Q: The target is D-alanyl carrier protein from Staphylococcus aureus: MEFREQVLNLLAEVAENDIVKENPDVEIFEEGIIDSFQTVGLLLEIQNKLDIEVSIMDFDRDEWATPNKIVEALEELR

The starting antibody Fv, numbered sequentially along each chain, is: VH: QVQLVQSGAEVKKPGSSVKVSCKASGGTFSSLYIHWVRQAPGQGLEWIGRIIMKSGTTNYNQKFKGRATITADKSTSTAYMELSSLRSEDTAVYYCAREDVGGNFAFDYWGQGTLVTVSS VL: QIQLTQSPSSLSASVGDRVTITCSASSSVYLLYWYQQKPGKAPKAWIYYTSNLESGVPSRFSGSGSGTDYTLTISSLQPEDFATYYCQQRSSLPATFGGGTKVEIK

Predicted structure:
């Protein structure tokens, strides 16, 4: 499975919403698809399933605003 | 700067409802997650729920689900919290607070608080 | 829900004392915050992500901890530090606060 597809599948699981795969440019925080309560869980799932550690201190809502941007950010960290 | 101004104090009878307003000014619309927190006299802080102003999406503390209703009026940048079937233990100061969605998620701006007193 | 237990519930200390407040969670948390509240006022955001000071918070304040055990420390207590301090978790719904620790100056 391609890395991009792995990331999008994980985001859809965390959000409990397939919109992240159907429109990977959706504004996930502004639309409330993934919110602040889910953000810690997301970072944990990224570490557990993708073996990428993301510090909450390095989290940037603008750089992580869409599924496509999250894919890009994780590519740089892997 | 975001500023949050709440409606004035209320005195209510058991069984009635109260609706507290929270008007935001000075911030960008995309950074307005508004939380409601209450504090009974001499007690700690209790989270009631939250609204995402842009989408209208809400989450509630299960303790208040069925009694609390959080809404927003985007045109006036105002959030509302309505609590129904009031009891004496609902006597508290009710705060609205902004979550810093562009930063560290702290509740960085708070309203001045609205005292709601429930007595017969 | 995650319970946060603060200890002590109140304390009295002298100007210049080192003060330590603890916050114990019923399960692991990650978004651990501290708020300062003075009488008659709304809480103020004080420390975010366990150890980072909000803008304007004096450097005598520090935070530490991980998992379930967290602390707020005031290295040299000042008169303006008398307040109630609350920890808060945002790791799971509902958001919860500790019961508060009231700090009084002798």
């Amino acid at each position: 499975m391609e890395f991009r597809e792995q990331v999008l599948n994980l985001l859809a699981e965390v959000a409990e919403n397939d919109i992240v795969k159907e429109n990977p440019d959706v504004e996930i925080f502004e639309e409330g698809i993934i919110d602040s309560f889910q953000t810690v869980g997301l970072l944990l799932e990224i570490q557990n399933k993708l073996d990428i550690e993301v510090s909450i201190m390095d989290f940037d809502r603008d750089e992580w605003a869409t599924p496509n941007k999250i894919v890009e950010a994780l590519e740089e960290l892997r | 700067q975001v500023q949050l101004v709440q409606s004035g104090a209320e005195v209510k009878k058991p069984g009635s409802s109260v609706k507290v307003s929270c008007k935001a000014s000075g911030g960008t619309f995309s950074s307005l997650y508004i939380h409601w927190v209450r504090q009974a006299p001499g007690q700690g802080l209790e989270w009631i729920g939250r609204i995402i102003m842009k989408s209208g999406t809400t989450n509630y503390n299960q303790k208040f689900k069925g009694r609390a209703t959080i809404t927003a009026d985007k045109s006036t940048s105002t959030a509302y919290m309505e609590l129904s079937s009031l009891r004496s233990e609902d006597t508290a100061v009710y705060y609205c607070a902004r979550e810093d969605v562009g930063g560290n998620f702290a509740f960085d701006y708070w309203g001045q608080g609205t005292l709601v007193t429930v007595s017969s | 829900q995650i319970q946060l237990t603060q200890s002590p519930s109140s304390l009295s200390a002298s100007v210049g004392d080192r003060v330590t407040i603890t916050c114990s969670a019923s399960s692991s948390v990650y978004l651990l915050y501290w708020y300062q509240q003075k009488p008659g006022k709304a809480p103020k955001a004080w420390i975010y992500y366990t150890s980072n000071l909000e803008s304007g918070v004096p450097s005598r304040f520090s935070g530490s901890g991980s998992g379930t055990d967290y602390t707020l420390t005031i290295s040299s207590l000042q008169p303006e530090d008398f307040a109630t301090y609350y920890c808060q978790q945002r790791s799971s719904l509902p958001a919860t606060f500790g019961g508060g620790t009231k700090v009084e100056i002798k």

A: All the structures and binding effects here come from computation, not measurement.

Q: The first trial combines VH K54H with VL L31H and R90N. What happens?

A: Predicted affinity is lower. In the parent sequence, VH Lys54 forms a salt bridge with target Glu30, VL Leu31 rests against target Val40 and Ile56, and VL Arg90 hydrogen-bonds to target Ser36. Losing charge and nonpolar surface may be the cost, but the variant has no reliable model to show it.

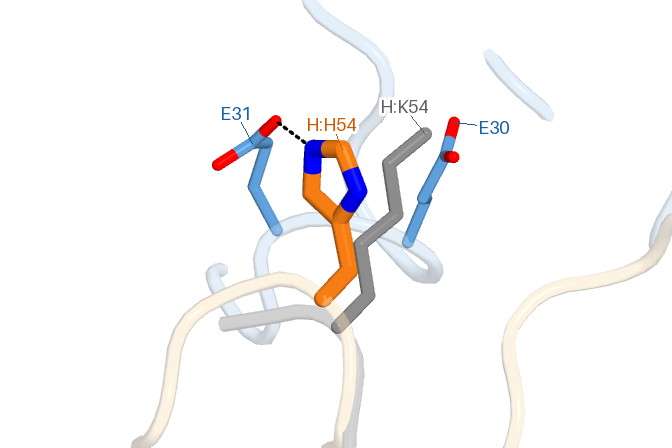
VH K54H is shown near target Glu30 and Glu31, with the old side chain gray, the new one orange and target residues blue. The close-ups each come from a single predicted structure, whose polar contacts are dashed; only those that persist from model to model count as bonds in the text.

Q: What about VH E99T and V101A with VL Y48I?

A: That ranks far lower. In CDR-H3, VH Glu99 originally hydrogen-bonds to target Ser36, while VH Val101 holds target Arg61 through packing and a backbone hydrogen bond. Framework VL Tyr48 only grazes target Met57. The shorter replacements may not reach these partners, though their placement is uncertain.

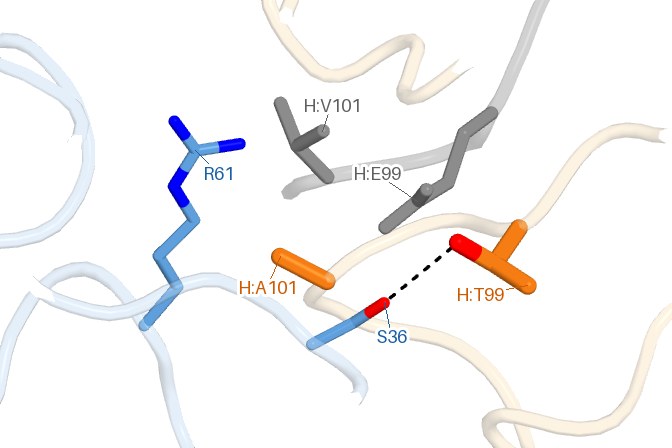
VH V101A and E99T appear with target Ser36 and Arg61.

Q: And VL Y30V, E54Q and L93N?

A: The predicted effect is strongly negative. VL Tyr30 in CDR-L1 and Leu93 in CDR-L3 normally cover target Val40 and Phe37, respectively, whereas VL Glu54 has no lasting contact. No dependable pose emerges, so poorer coverage of that hydrophobic patch is only an inference.

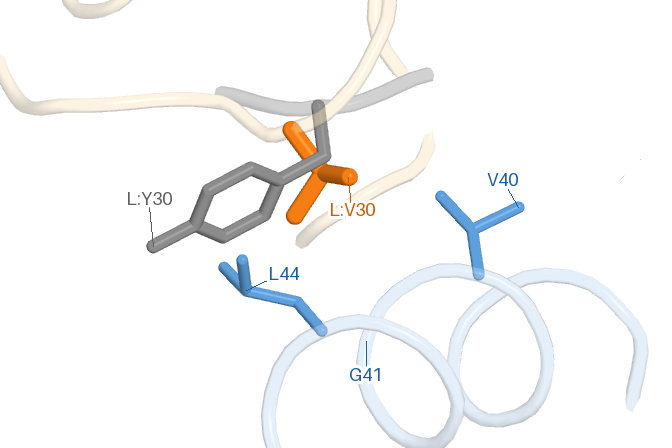
VL Y30V is shown with target Val40, Gly41 and Leu44, the old binder overlaid on the new pose.

Q: How does VH N59Y fare with VL R90W and L93M?

A: It ranks about level, so the parent sequence stays. VL Trp90 trades the hydrogen bond to target Ser36 for packing against target Phe37, which VL Met93 touches as the leucine does. VH Tyr59 loses a faint contact with target Asp35. Elsewhere, the backbone hydrogen bond to target Arg61 passes from VH Val101 to VH Ser31. Gains and losses appear to cancel.

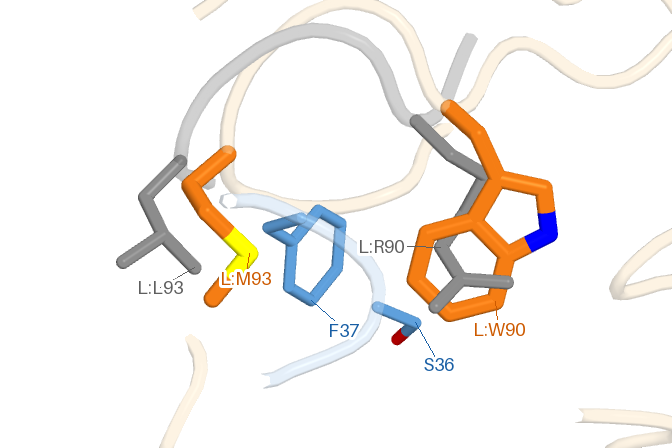
VL R90W and L93M are drawn with target Ser36 and Phe37.

Q: What do VH S55R and V101W do alongside VL Y49W?

A: They are predicted to diminish binding sharply. Beforehand, VH Ser55 meets target Glu31, VH Val101 meets target Arg61, and VL Tyr49 lies against target Ile56 and Met57. Every replacement is bulkier, so crowding is plausible, but the new contacts cannot be assigned.

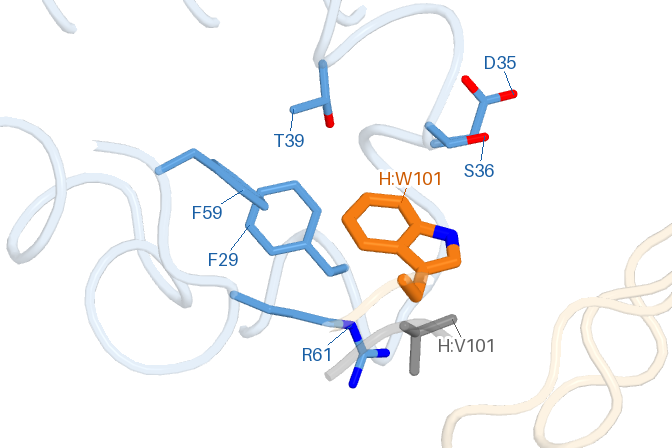
VH V101W is shown among target Phe29, Asp35, Ser36, Thr39, Phe59 and Arg61.

Q: Next come VH S30H and V101D with VL Y30W. What is the result?

A: Predicted affinity is essentially unchanged, and the changes are not kept. VL Trp30 retains target Val40 and reaches Leu44, suggesting room for a larger ring. VH Asp101, despite its complementary charge, only brushes target Arg61 and lacks the backbone hydrogen bond. VH His30 lets go of target Glu30, which VH Ser31 and Ile52 pick up.

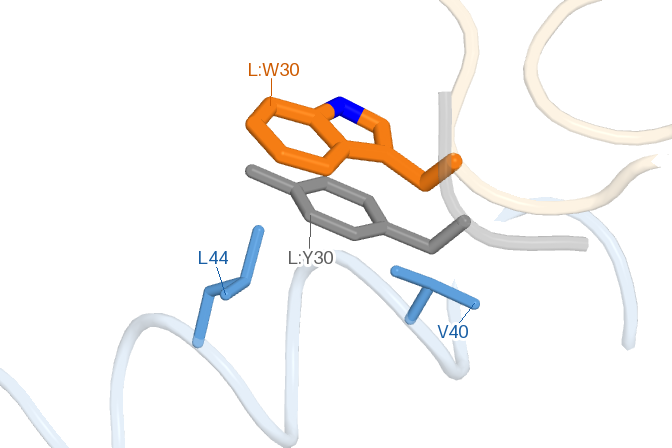
VL Y30W appears beside target Val40 and Leu44.

Q: What about VH Y33R and F105T with VL Y30V?

A: This trial comes out far behind in the prediction. In the parent sequence, VH Tyr33 hydrogen-bonds to the backbone of target Phe29, VH Phe105 sits against target Ser36, Thr39, Phe59 and Arg61, and VL Tyr30 covers target Val40. Removing these rings together probably strips away much of the packing, although the resulting pose is unreliable.

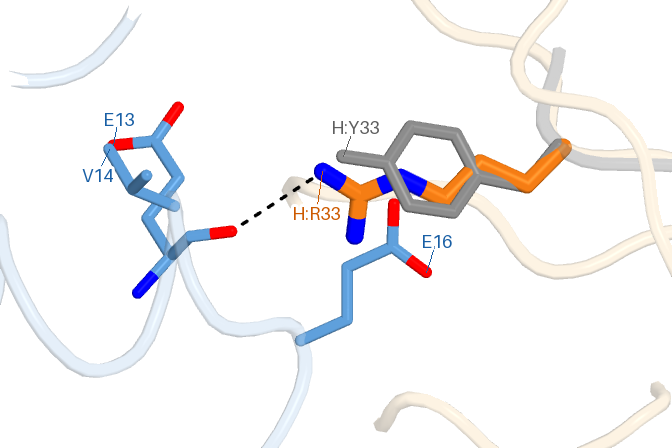
VH Y33R is shown with target Glu13, Val14 and Glu16, the old binder overlaid on the new pose.

Q: And VL V29E with S92G?

A: The pair ranks slightly higher and joins the parent sequence. VL position 29 has no stable target contact either way, and VL Gly92 skims target Phe37 just as the serine does. VL Arg90 gains packing against that ring, perhaps through a small adjustment of CDR-L3. The changed residues' own contacts do not explain the gain.

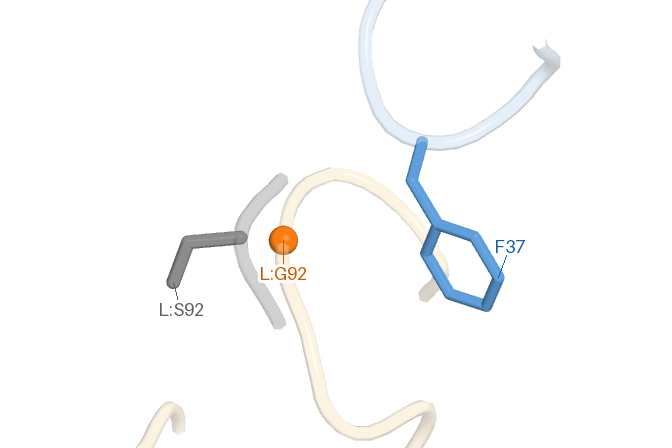
VL S92G is drawn beside target Phe37.

Q: What follows from VH H35L and F105L?

A: The predicted effect is roughly neutral, and neither is carried forward. VH Leu35 loses a marginal contact with target Phe37, and VH Leu105 keeps only target Arg61 from the phenylalanine's partners. VL Tyr30 also leaves target Val40 and Leu44. New contacts from VH Tyr33 and Arg50 around target Ser36 may compensate.

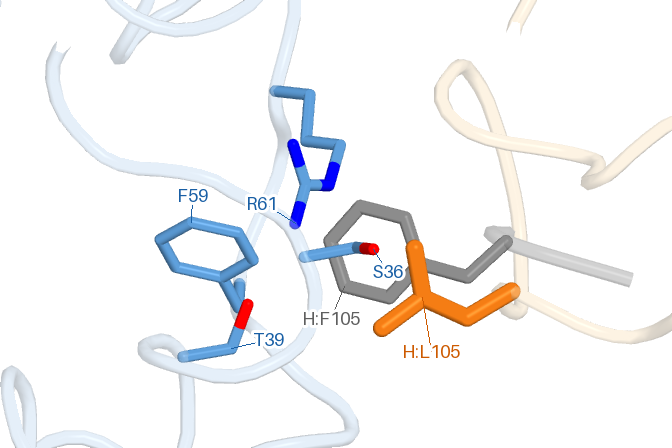
VH F105L appears with target Ser36, Thr39, Phe59 and Arg61.

Q: How about VH G102L, N104T and F105Q, all in CDR-H3?

A: Together they are predicted to boost binding, and this becomes the parent sequence. VH Leu102 lies against target Glu30 and Arg61, where glycine hardly reaches the arginine. VH Gln105 stays against target Ser36 and Arg61 and adds a hydrogen bond to Thr39. VH position 104 remains without a steady partner, while the VH Gly103 backbone and VL Tyr49 gain hydrogen bonds to target Arg61. An amide may suit this partly polar site, and leucine can cover the carbon stems of charged side chains, but their contributions cannot be separated.

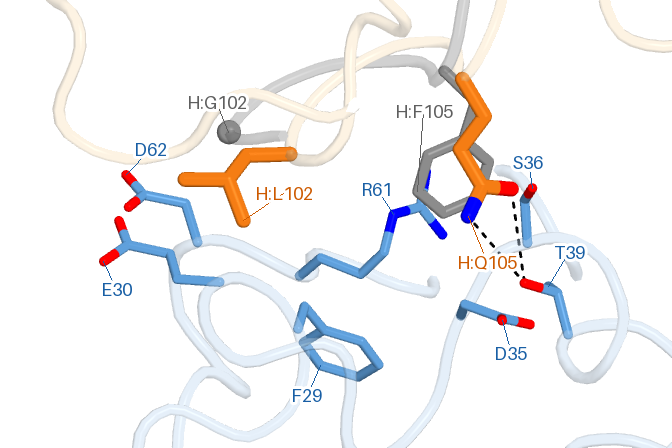
VH F105Q and G102L are shown with target residues including Glu30, Ser36, Thr39 and Arg61.

Q: What happens with VH S55T plus VL Y30V and L93N?

A: Predicted affinity is much lower. In the parent sequence, VL Tyr30 spans target Val40 and Leu44, VL Leu93 contacts target Phe37, and VH Ser55 just grazes target Glu31. Thinner hydrophobic coverage may again be responsible, but there is no trustworthy structure to check.

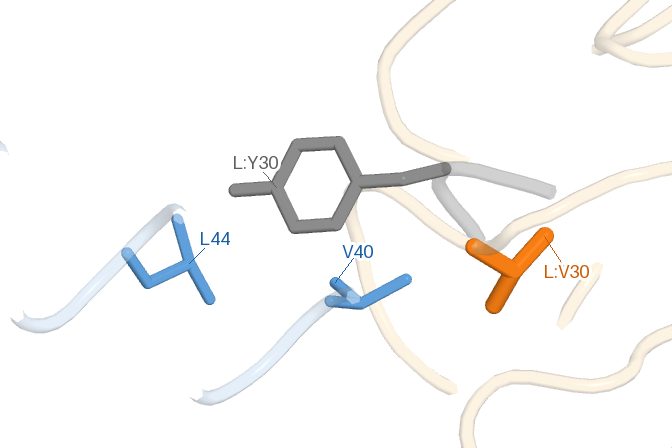
VL Y30V is drawn with target Val40 and Leu44.

Q: And VH R50H with VL R90L and L93N?

A: That comes out ahead in the prediction and becomes the parent sequence. VH His50 gives up the arginine's salt bridge with target Asp35 and settles against Phe37. VL Leu90 loses the hydrogen bond to target Ser36 but packs against both Ser36 and Phe37, and VL Asn93 keeps touching that ring. In CDR-H2, VH Asn59 now hydrogen-bonds to target Asp35, and VH Ser55 to the backbone of target Glu31. Target Phe37 may prefer less charged surroundings. VL L93N also appears in two trials that rank far lower, which shows the risk of blaming one change in a group.

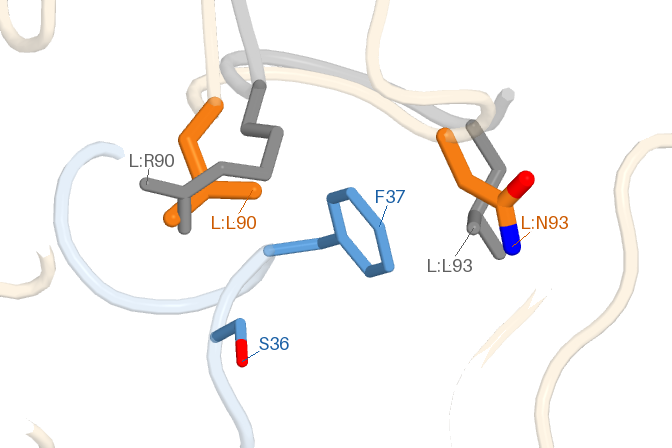
VL R90L and L93N appear beside target Ser36 and Phe37.

Q: What about VH S55T with VL Y30V and S91G?

A: It ranks far lower, with no credible pose. The changes may disturb the hydrogen bond from VH Ser55 to target Glu31 and the packing of VL Tyr30 on target Val40 and Leu44. VL Ser91 only lightly touches target Phe37 and Val40, though glycine there could loosen the loop.

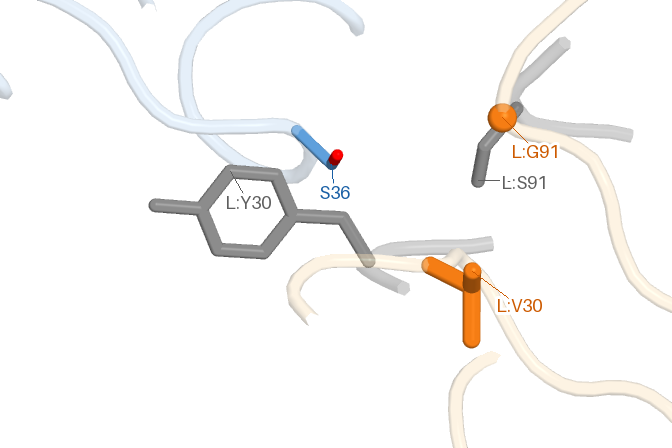
VL Y30V and S91G are shown with target Ser36, the old binder overlaid on the new pose.

Q: How does VH L32Y do with VL Y30V?

A: The predicted effect is negative. VH position 32 has no persistent target contact before or after, while VL Val30 loses the tyrosine's hold on target Val40 and Leu44. VL Leu31 also slips off target Thr39 and Val40. A salt bridge appears between VH Glu99 and target Arg61, but another, between VH Lys54 and target Glu31, disappears. The missing VL ring is the likelier cause, though an indirect VH effect remains possible.

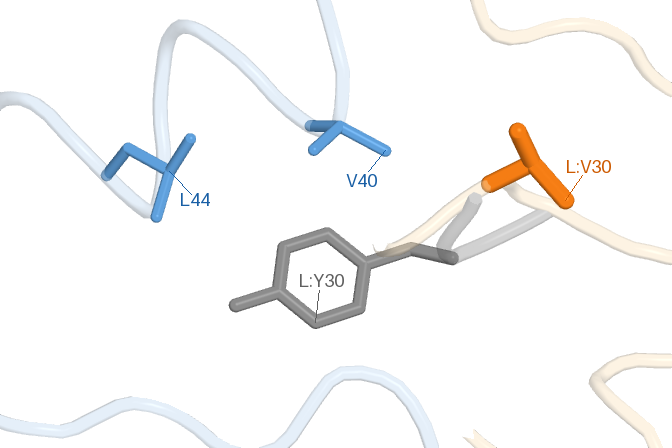
VL Y30V appears with target Val40 and Leu44.

Q: And VH S55T, G103E and Q105G?

A: They are predicted to diminish binding greatly. In the parent sequence, VH Gln105 hydrogen-bonds to target Thr39, Arg61 and the Ser36 backbone, and glycine has no side chain to take its place. VH Glu103 adds bulk where glycine skims target Arg61, and VH Thr55 may upset the bond to target Glu31. These are inferences, as the new pose is uncertain.

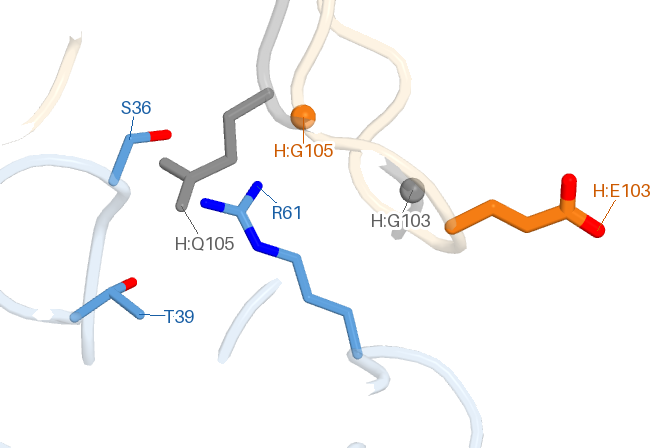
VH Q105G and G103E are drawn with target Ser36, Thr39 and Arg61.

Q: Which design ranks highest overall?

A: The one carrying VH R50H, G102L, N104T and F105Q with VL V29E, R90L, S92G and L93N. Its predicted affinity is far higher than the starting design's, and its interface is modelled with moderate confidence.

Its sequence is: VH: QVQLVQSGAEVKKPGSSVKVSCKASGGTFSSLYIHWVRQAPGQGLEWIGHIIMKSGTTNYNQKFKGRATITADKSTSTAYMELSSLRSEDTAVYYCAREDVLGTQAFDYWGQGTLVTVSS VL: QIQLTQSPSSLSASVGDRVTITCSASSSEYLLYWYQQKPGKAPKAWIYYTSNLESGVPSRFSGSGSGTDYTLTISSLQPEDFATYYCQQLSGNPATFGGGTKVEIK

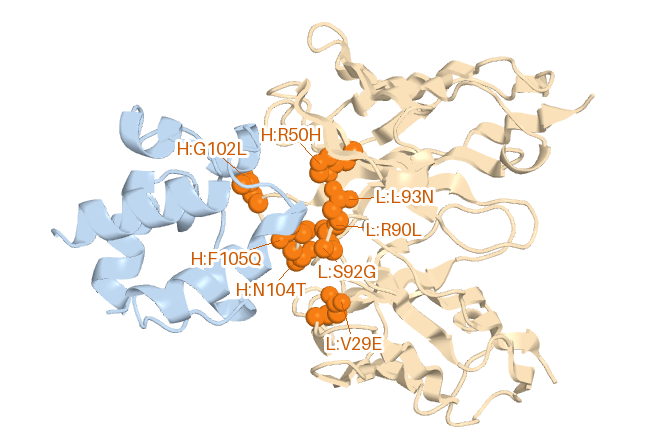
The whole final complex shows the target in pale blue and the binder in pale orange, with side chains that differ from the start as orange spheres.

Q: What does this target want from a binder?

A: The predictions favor covering its hydrophobic residues. Target Phe37 is surrounded by largely uncharged side chains: VH Trp47 and His50, and VL Leu90, Asn93 and Ala95. Target Val40 and Leu44 suit an aromatic at VL position 30, either tyrosine or apparently tryptophan, while VL Leu31 and Tyr49 cover the area around target Ile56 and Met57.

For the polar parts, they favor hydrogen-bonding partners backed by packing. VH Glu99 and Gln105 serve target Ser36, Thr39 and Arg61, with nonpolar VH Val101 and Leu102 alongside. VH Tyr33 bonds to the backbone of target Phe29. The target's acidic Glu30, Glu31 and Asp35 are met by positive VH Lys54 and small, polar VH Ser55 and Asn59.

The predictions disfavor combinations that put valine at VL position 30, enlarge VH Ser55, shorten VH Glu99, or reduce VH position 105 to threonine or glycine. Every trial changes several residues at once, so each single-position preference remains an inference.